The target is the bacterial large ribosomal subunit protein uL24.

Target sequence: MYKRVKIRKGDTVKVIAGGNKGKTGTVMQVLRKDDRVLVENVNMVTKHVKPSPANPQGGIEKKEAPIHISNVMVVDASGNATRIGRRRGDDGKLVRYSKKSDQSLN

Starting nanobody, with both chains numbered straight through from their first residue: QVQLVESGGGLVQAGGSLRLSCAASGSISSLLIMGWYRQAPGKERELVAAILVRSGSTYYADSVKGRFTISRDNAKNTVYLQMNSLKPEDTAVYYCAAGENIGEYDYWGQGTQVTVSS

The predicted pose of the binder on its target:
Amino acid sequence: MYKRVKIRKGDTVKVIAGGNKGKTGTVMQVLRKDDRVLVENVNMVTKHVKPSPANPQGGIEKKEAPIHISNVMVVDASGNATRIGRRRGDDGKLVRYSKKSDQSLN
Amino acid sequence: QVQLVESGGGLVQAGGSLRLSCAASGSISSLLIMGWYRQAPGKERELVAAILVRSGSTYYADSVKGRFTISRDNAKNTVYLQMNSLKPEDTAVYYCAAGENIGEYDYWGQGTQVTVSS
Repeated sequence: MYKRVKIRKGDTVKVIAGGNKGKTGTVMQVLRKDDRVLVENVNMVTKHVKPSPANPQGGIEKKEAPIHISNVMVVDASGNATRIGRRRGDDGKLVRYSKKSDQSLN
Repeated sequence: QVQLVESGGGLVQAGGSLRLSCAASGSISSLLIMGWYRQAPGKERELVAAILVRSGSTYYADSVKGRFTISRDNAKNTVYLQMNSLKPEDTAVYYCAAGENIGEYDYWGQGTQVTVSS
């Protein structure tokens, strides 16, 4: 049970600290072991790819590097960066909600 | 590059219901948010409801919460606004809007009139 990491793949997040502050993107992957996320087109780094059978020439590629979850906030459908709460829905299951708008997240 | 076409507006008595539809076409893969705005005569356009395309998370203005429901049909790229328990104050032109960035709506429909009579 991963209570600390409330961010899910598919969430829209805004970067709130560091060199990518202010950028917005979709969460591609949650790296739960490290409390980090990959955000589409955010925190791009240059990788030197060595030649291999799959890529005989190698070269230079740009990839998303992980961002710690403390440096991002989920953006709700009102357009605001928000913290996430959890509460029981009508069916008794826990659902995420925006603490800013007090409305449910999916 | 994105076109939005609304339908479902009309005249209804107070307490009644309407369902608005908004079909999106074109270069829709980059959309992050879709929503409904409304504008009554002499008033500023206001956000009524929105849905994040990827997560399905929704937002409602306080004036419509509990009465209106926004939903999306991914297969049809269509967003709906189910409007229940309508009040005369809900009378407005309703606009479908969509955006490629949070807090910005780049594409707008032509609007559909909703009139709620006493």

Every structure and every ranking below is computed; none of it has been measured at the bench.

The first variant makes three swaps in CDR2 of the starting design, which serves as the first incumbent. Isoleucine replaces Leu52, which packs against the target's Asp76 and Ala77. Aspartate replaces Gly56, whose backbone hydrogen-bonds to the target's Asn106. Tyrosine replaces Ser57, which sits on Leu105 and uses its side chain to hydrogen-bond the backbone of Asn106. The variant ranks far worse, so the starting design stays. The model no longer settles on a trustworthy placement for the complex, leaving no new contacts to read. The likeliest problem is crowding, since tyrosine is far larger than serine, but three swaps at once can't be told apart.

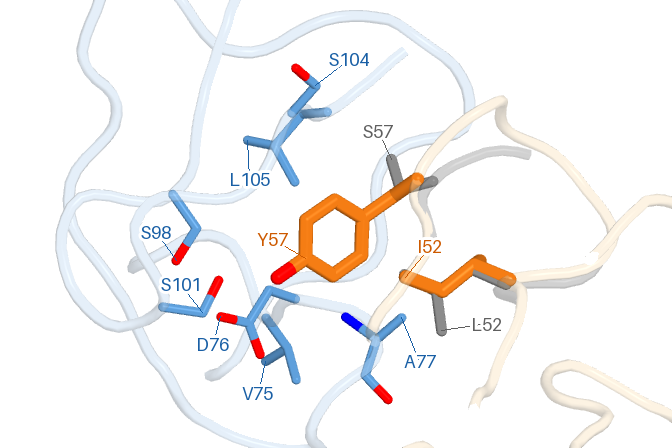
Tyrosine in place of Ser57 and isoleucine in place of Leu52 on the binder, with old side chains in gray, new ones in orange and target residues, including Asp76, Ala77 and Leu105, in blue. These views use one predicted model apiece and draw its polar contacts as dashes; the text goes by what most predictions agree on, which may be fewer bonds.

Next, still in CDR2, valine goes in for Ile51, which only grazes the target's Ala77, and alanine for Arg54, which lies against the target's Thr26 and forms a salt bridge with its Glu40. This variant ranks better and becomes the incumbent. Val51 still grazes Ala77, and Ala54 keeps the Thr26 contact while giving up the salt bridge. Elsewhere, the binder's Lys65 lets go of the target's Gln103. The pair is expected to help together. One possible reading is that a charge pair at the surface earns little, because both partners must shed water to meet, but the result doesn't say which swap matters.

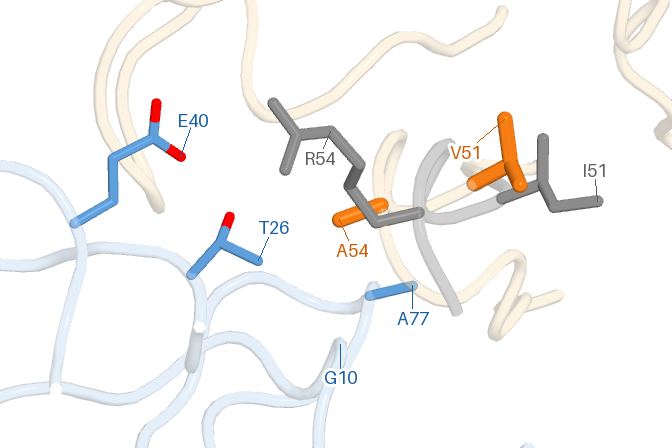
Alanine in place of Arg54 and valine in place of Ile51, near the target's Thr26, Glu40 and Ala77.

Now tryptophan in place of Leu52, the CDR2 residue on Asp76 and Ala77, together with leucine in place of Gly103, a CDR3 residue that just brushes the target's Gly79. The variant falls far behind, and the incumbent holds. No dependable pose comes out of the model. Both new side chains are much bulkier than the ones they replace, so lack of room is a fair guess, though neither swap is tested alone here.

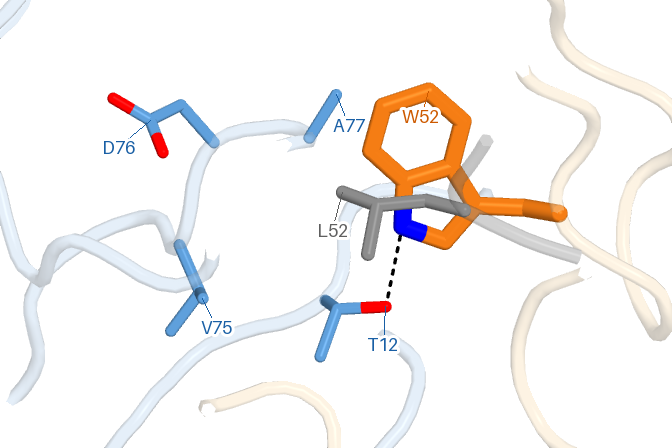
Tryptophan in place of Leu52, near the target's Thr12, Val75, Asp76 and Ala77.

The following variant returns to Leu52, this time with phenylalanine. It also puts aspartate in place of Thr58, which lightly touches the target's Ala77, Gln103 and Ser104, and alanine in place of Tyr59, which spreads over Ala77, Ser78, Ser101 and Gln103. All three positions are in CDR2. Again the ranking is far worse and nothing carries forward. The predicted complex loses its definition. Cutting Tyr59 down to alanine strips away a broad contact surface, which may be a large part of the damage, but the other two swaps could contribute.

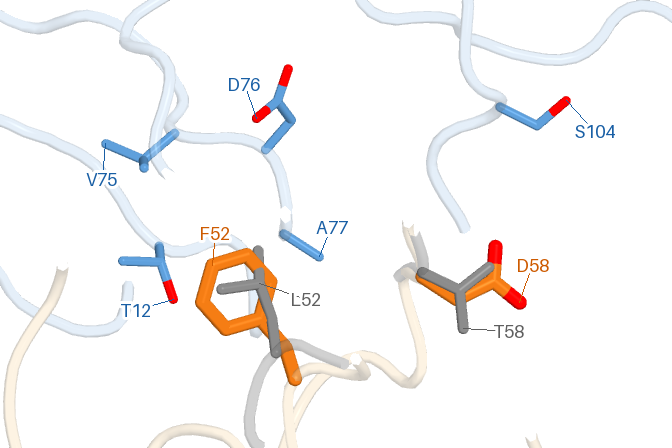
Phenylalanine in place of Leu52 and aspartate in place of Thr58, near the target's Asp76, Ala77 and Ser104.

Here is a cleaner test: tyrosine in place of Ser57, and nothing else. In the incumbent, Ser57 still rests on the target's Leu105 and its side chain still hydrogen-bonds the backbone of Asn106. On its own, the swap is expected to hurt badly, and the variant is dropped. The model can't place it with any confidence. Tyrosine keeps a hydroxyl, so polarity alone doesn't explain the loss; its size probably does. This also means that Ser57 to tyrosine could account for much of the first variant's failure.

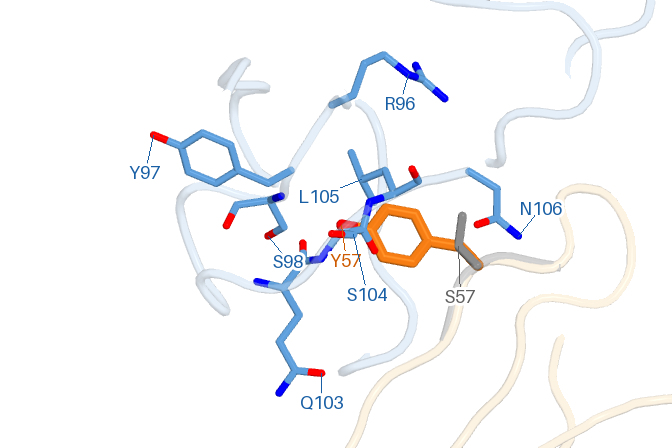
Tyrosine in place of Ser57, near the target's Ser104, Leu105 and Asn106.

The next pair puts leucine at two positions. One replaces Ala50, a CDR2 residue packed on the target's Ala77; the other replaces Asn101, a CDR3 residue that only grazes the target's Thr24. The outcome is a steep drop, and the incumbent remains. Once more the computed pose isn't reliable enough to give contacts. Leucine is considerably larger than alanine, so Ala50 may have no space to grow, while at 101 a polar side chain gives way to a greasy one. The trial can't divide the blame.

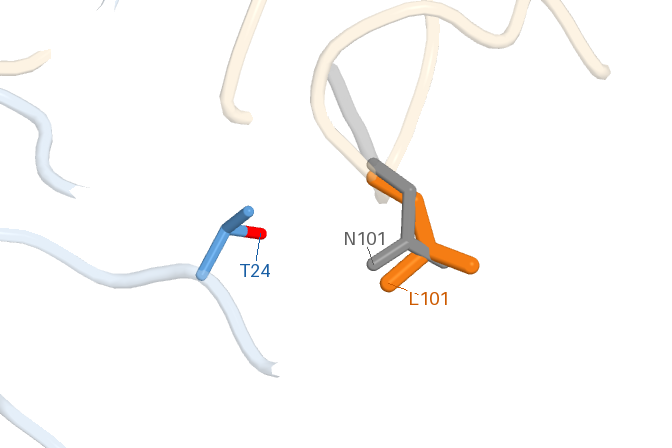
Leucine in place of Asn101, near the target's Thr24.

Isoleucine now replaces Leu31 in CDR1, arginine replaces Glu100 in CDR3, and valine replaces Ile102, also in CDR3. Neither Leu31 nor Glu100 has a steady contact with the target, whereas Ile102 packs on Thr12, Thr24, Val75 and Gly79. The variant ranks better, and all three swaps are kept in the new incumbent. Val102 releases Thr12 but holds Thr24, Val75 and Gly79, and its backbone gains a hydrogen bond to Thr24. The neighboring Asn101 now reaches the backbone of Thr24 with its side chain. The slightly smaller valine may let this stretch of CDR3 sit closer, although the silent swaps at 31 and 100 could matter too.

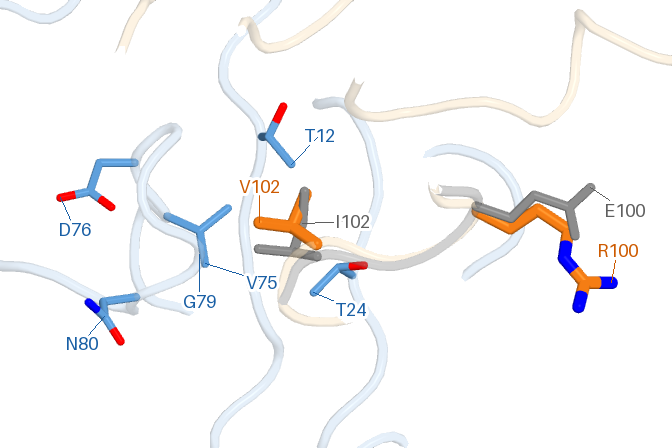
Valine in place of Ile102 and arginine in place of Glu100, near the target's Thr12, Thr24, Val75 and Gly79.

Ser57 comes up again, with aspartate replacing it while isoleucine replaces Tyr105, a CDR3 residue that barely meets the target's Ala77. Ser57 is still on Leu105 and bonded to the backbone of Asn106. This variant ranks far worse and is set aside. The model finds no convincing arrangement. Aspartate can accept hydrogen bonds but is larger than serine and brings a negative charge, either of which may be unwelcome here. The Tyr105 swap muddies the verdict.

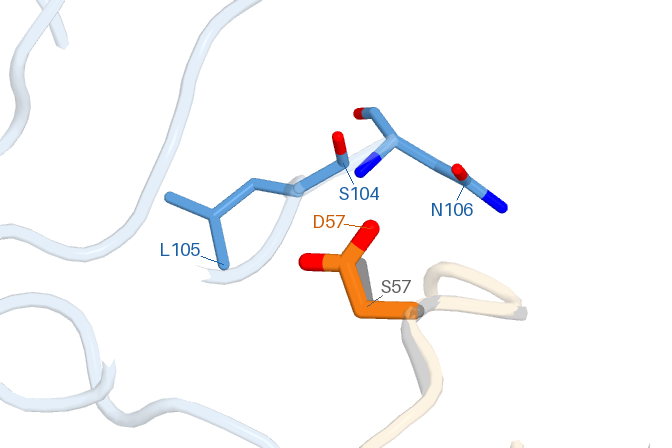
Aspartate in place of Ser57, near the target's Ser104, Leu105 and Asn106.

Position 54 gets a single swap: glycine in place of Ala54, the small CDR2 residue resting on the target's Thr26. It takes away just one methyl group, yet the variant ranks far worse and the incumbent stands. Gly54 now merely skims Gly10 and Thr26. Ser55 gains a backbone-to-backbone hydrogen bond with Gly10, but Ala50 loses Ala77, Tyr59 loses Ser101, and the backbone of Tyr60 loses its hydrogen bond to Gln103. Glycine's missing side chain, and perhaps the extra looseness it gives the loop, plausibly loosens CDR2's hold.

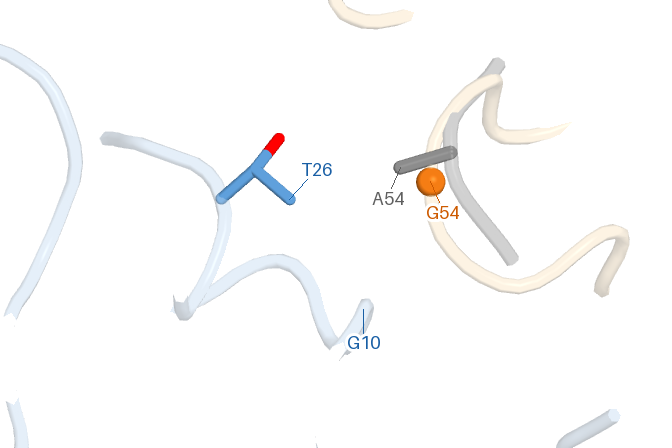
Glycine in place of Ala54, near the target's Gly10 and Thr26.

Then come isoleucine for Leu32, a CDR1 residue packed on the target's Thr24; aspartate for Asn101, which hydrogen-bonds both the backbone and the side chain of Thr24; and asparagine for Glu104, a CDR3 residue with no steady target contact. The variant ranks worse, though not disastrously, and isn't adopted. Ile32 only grazes Thr24, Asp101 keeps a hydrogen bond to Thr24 but not the one to its backbone, and Val102's backbone bond to Thr24 disappears. Weaker engagement of Thr24 fits the result. Which swap starts it is unclear.

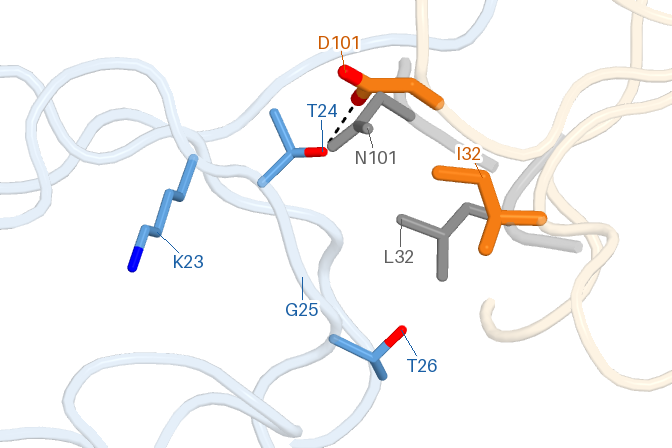
Aspartate in place of Asn101 and isoleucine in place of Leu32, near the target's Thr24, Gly25 and Thr26.

Isoleucine replaces Leu32 again, now alongside leucine for Tyr59 and leucine for Val102. In the incumbent, Leu32 is on Thr24, Tyr59 covers Ala77, Ser78, Ser101 and Gln103, and Val102 packs on Thr24, Val75 and Gly79 while its backbone bonds to Thr24. The ranking collapses, and the swaps are discarded. No believable interface remains to describe. Leucine lacks both the ring and the hydroxyl of Tyr59, which may cost contact across that patch, but three central positions change at once.

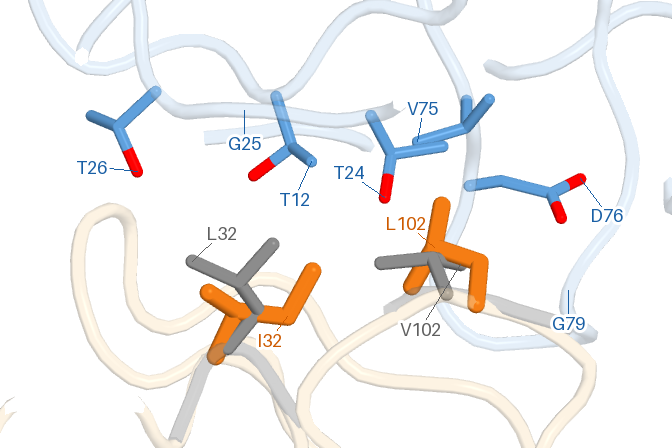
Leucine in place of Val102 and isoleucine in place of Leu32, near the target's Thr12, Thr24, Val75 and Gly79.

What if arginine returns in place of Ala54, as a lone swap? Ala54 rests on Thr26 and has no charged partner. The variant ranks level with the incumbent, which stays. Arg54 also packs on Thr26 and restores the salt bridge with the target's Glu40. In this background the modelled charge pair seems to bring no net gain, perhaps because its attraction is offset by the cost of losing water.

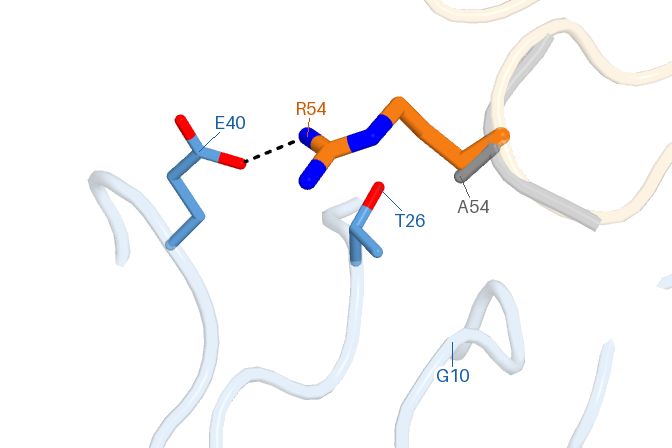
Arginine in place of Ala54, near the target's Gly10, Thr26 and Glu40.

Another variant alters three residues in the middle of the paratope. Serine replaces Leu32, which packs on Thr24; arginine replaces Ile33 in CDR1, which packs on Ala77; and histidine replaces Ala50, also on Ala77. It ranks far worse, leaving the incumbent in place. This time there is a pose, but a different one: Ser32 has no steady contact, Arg33 forms a salt bridge with the target's Glu64, and His50 hydrogen-bonds its Asn41. Replacing greasy side chains with polar and charged ones probably undermines the original site, and the new polar contacts don't make up for it in the ranking.

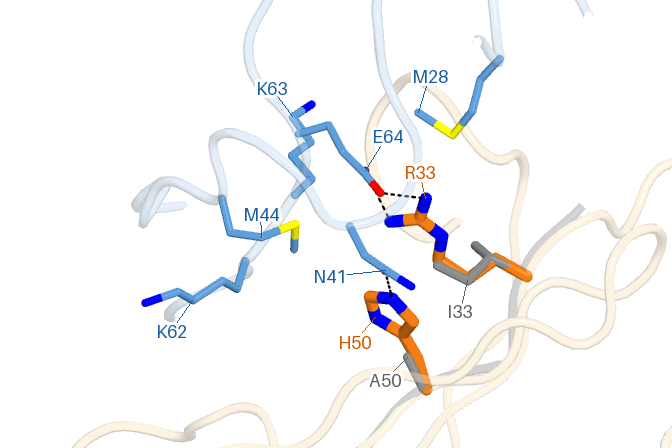
Arginine in place of Ile33 and histidine in place of Ala50, near the target's Asn41 and Glu64, with the old binder laid onto the new pose.

Isoleucine now replaces Ser57 by itself. The serine's contacts are unchanged: packing on Leu105 and a side-chain hydrogen bond to the backbone of Asn106. The swap is expected to hurt severely, so it goes no further. The model offers no firm pose. Isoleucine might seem a natural neighbor for Leu105, but it is bulkier than serine and can't form the side-chain hydrogen bond, which likely outweighs any greasy contact.

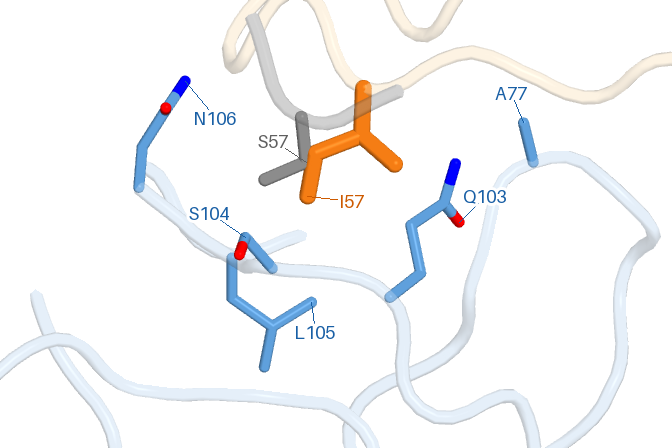
Isoleucine in place of Ser57, near the target's Gln103, Ser104, Leu105 and Asn106.

Serine in place of Gly99 is a lone swap at the start of CDR3, where the glycine has no steady contact with the target. The variant ranks better, and Ser99 joins the incumbent. Ser99 doesn't touch the target either. Farther off, Leu52 adds packing on Thr12, while Asn101 loses its hydrogen bond to the backbone of Thr24 but keeps the other one to that residue. These mixed changes don't really explain the gain; serine may steady the loop, since it is less flexible than glycine.

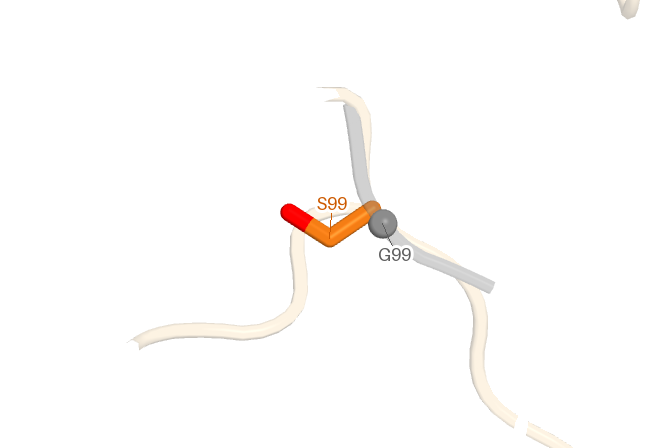
Serine in place of Gly99, with no target residue close enough to be drawn.

Serine also gets a turn in place of Gly103, the CDR3 residue brushing Gly79. Here the ranking is essentially unchanged, and the incumbent is retained. Ser103 brushes the target's Lys14 instead. Asn101 trades its side-chain hydrogen bond to Thr24 for one from its backbone, Val102 loses its backbone bond to Thr24, and Ala50 drops Ala77. A small polar side chain seems tolerable here, but the contacts alone don't show why those losses cost so little.

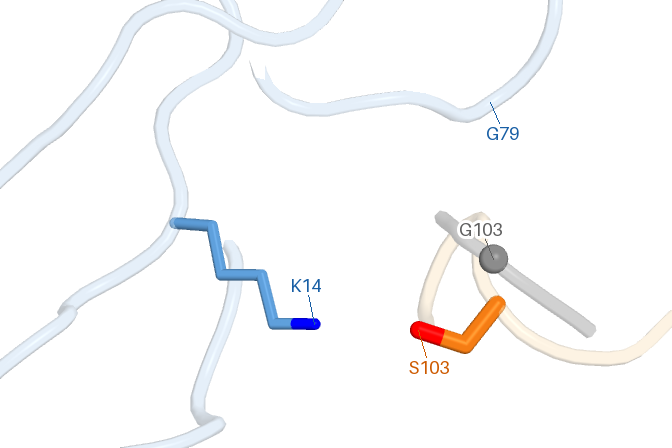
Serine in place of Gly103, near the target's Lys14 and Gly79.

A further CDR2 trio puts threonine in place of Ser55, whose backbone hydrogen-bonds to Asn106; tyrosine in place of Ser57, on Leu105 and the backbone of Asn106; and tryptophan in place of Tyr59, over Ala77, Ser78, Ser101 and Gln103. The variant ranks far worse and is rejected. Its pose can't be trusted. The Ser57 swap already fails alone in an earlier background, so its bulk is a sufficient suspect, and the other two can't be judged.

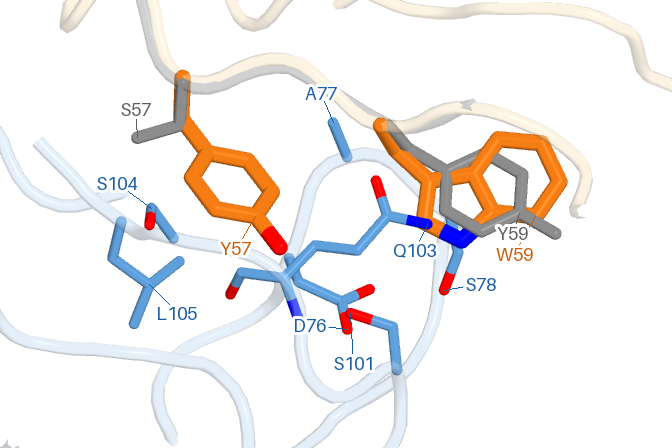
Tryptophan in place of Tyr59 and tyrosine in place of Ser57, near the target's Ala77, Ser78, Ser101, Gln103 and Leu105.

Finally, threonine replaces Tyr59, tyrosine replaces Asn101, and alanine replaces Gly103. Tyr59 has its usual broad contact, Asn101 hydrogen-bonds Thr24, and Gly103 grazes Gly79. The result is a far worse ranking, and the incumbent survives. The model gives no settled complex. Threonine is much smaller than tyrosine and has no ring, so lost coverage is a reasonable suspicion, with the CDR3 swaps as possible accomplices.

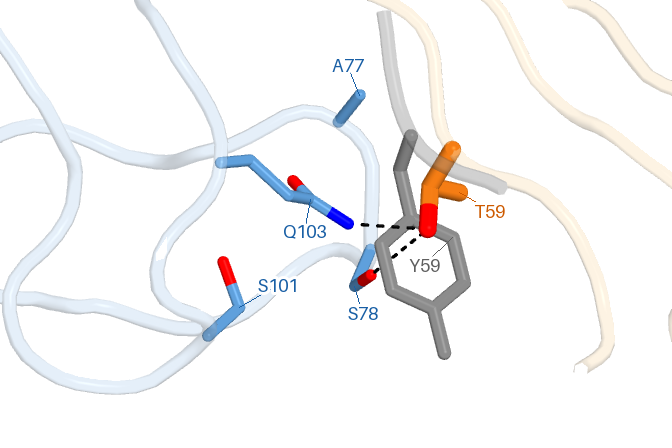
Threonine in place of Tyr59, near the target's Ala77, Ser78, Ser101 and Gln103.

The overall best is therefore the variant that added Ser99. It carries Ile31, Val51, Ala54, Ser99, Arg100 and Val102, and it ranks far better than the starting design.

Final sequence: QVQLVESGGGLVQAGGSLRLSCAASGSISSILIMGWYRQAPGKERELVAAVLVASGSTYYADSVKGRFTISRDNAKNTVYLQMNSLKPEDTAVYYCAASRNVGEYDYWGQGTQVTVSS

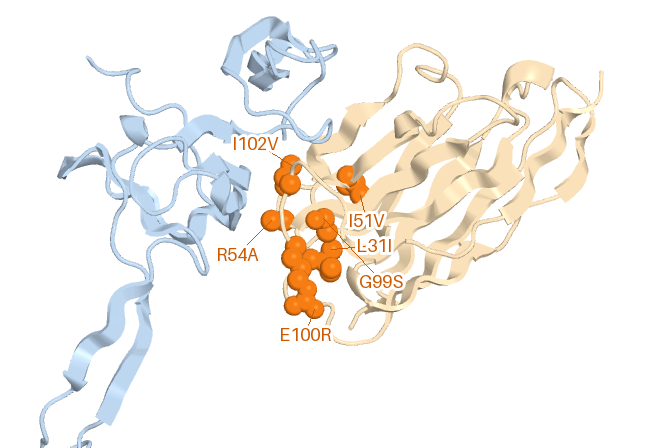
The whole final complex, with the target in pale blue, the binder in pale orange and the side chains that differ from the start as orange spheres.

So what does this face of uL24 want? The predictions favor a compact, mostly greasy center with precise polar contacts around it. Ser57 is the clearest case: tyrosine and isoleucine each fail alone, and aspartate fails in company, so keep a small side chain with a hydroxyl facing Leu105 and Asn106. At 54, alanine and arginine rank alike, while glycine is far worse; a side chain that rests on Thr26 matters more than a salt bridge to Glu40.

The other lessons are softer, because the swaps came in groups. Keep tyrosine at 59, where alanine, leucine, threonine and tryptophan all appear in failed variants, and leucine at 52, where isoleucine, phenylalanine and tryptophan do. Small Ala50 and greasy Ile33 suit Ala77, and Leu32 suits Thr24. In CDR3, Asn101 looks worth keeping for its hydrogen bond to Thr24, and valine at 102 fits in a better-ranked set. Position 103 accepts serine, but leucine and alanine there appear only in failed combinations. Avoid adding bulk or charge at the center, and don't ignore residues that never touch the target: Ser99 is predicted to help without any contact of its own.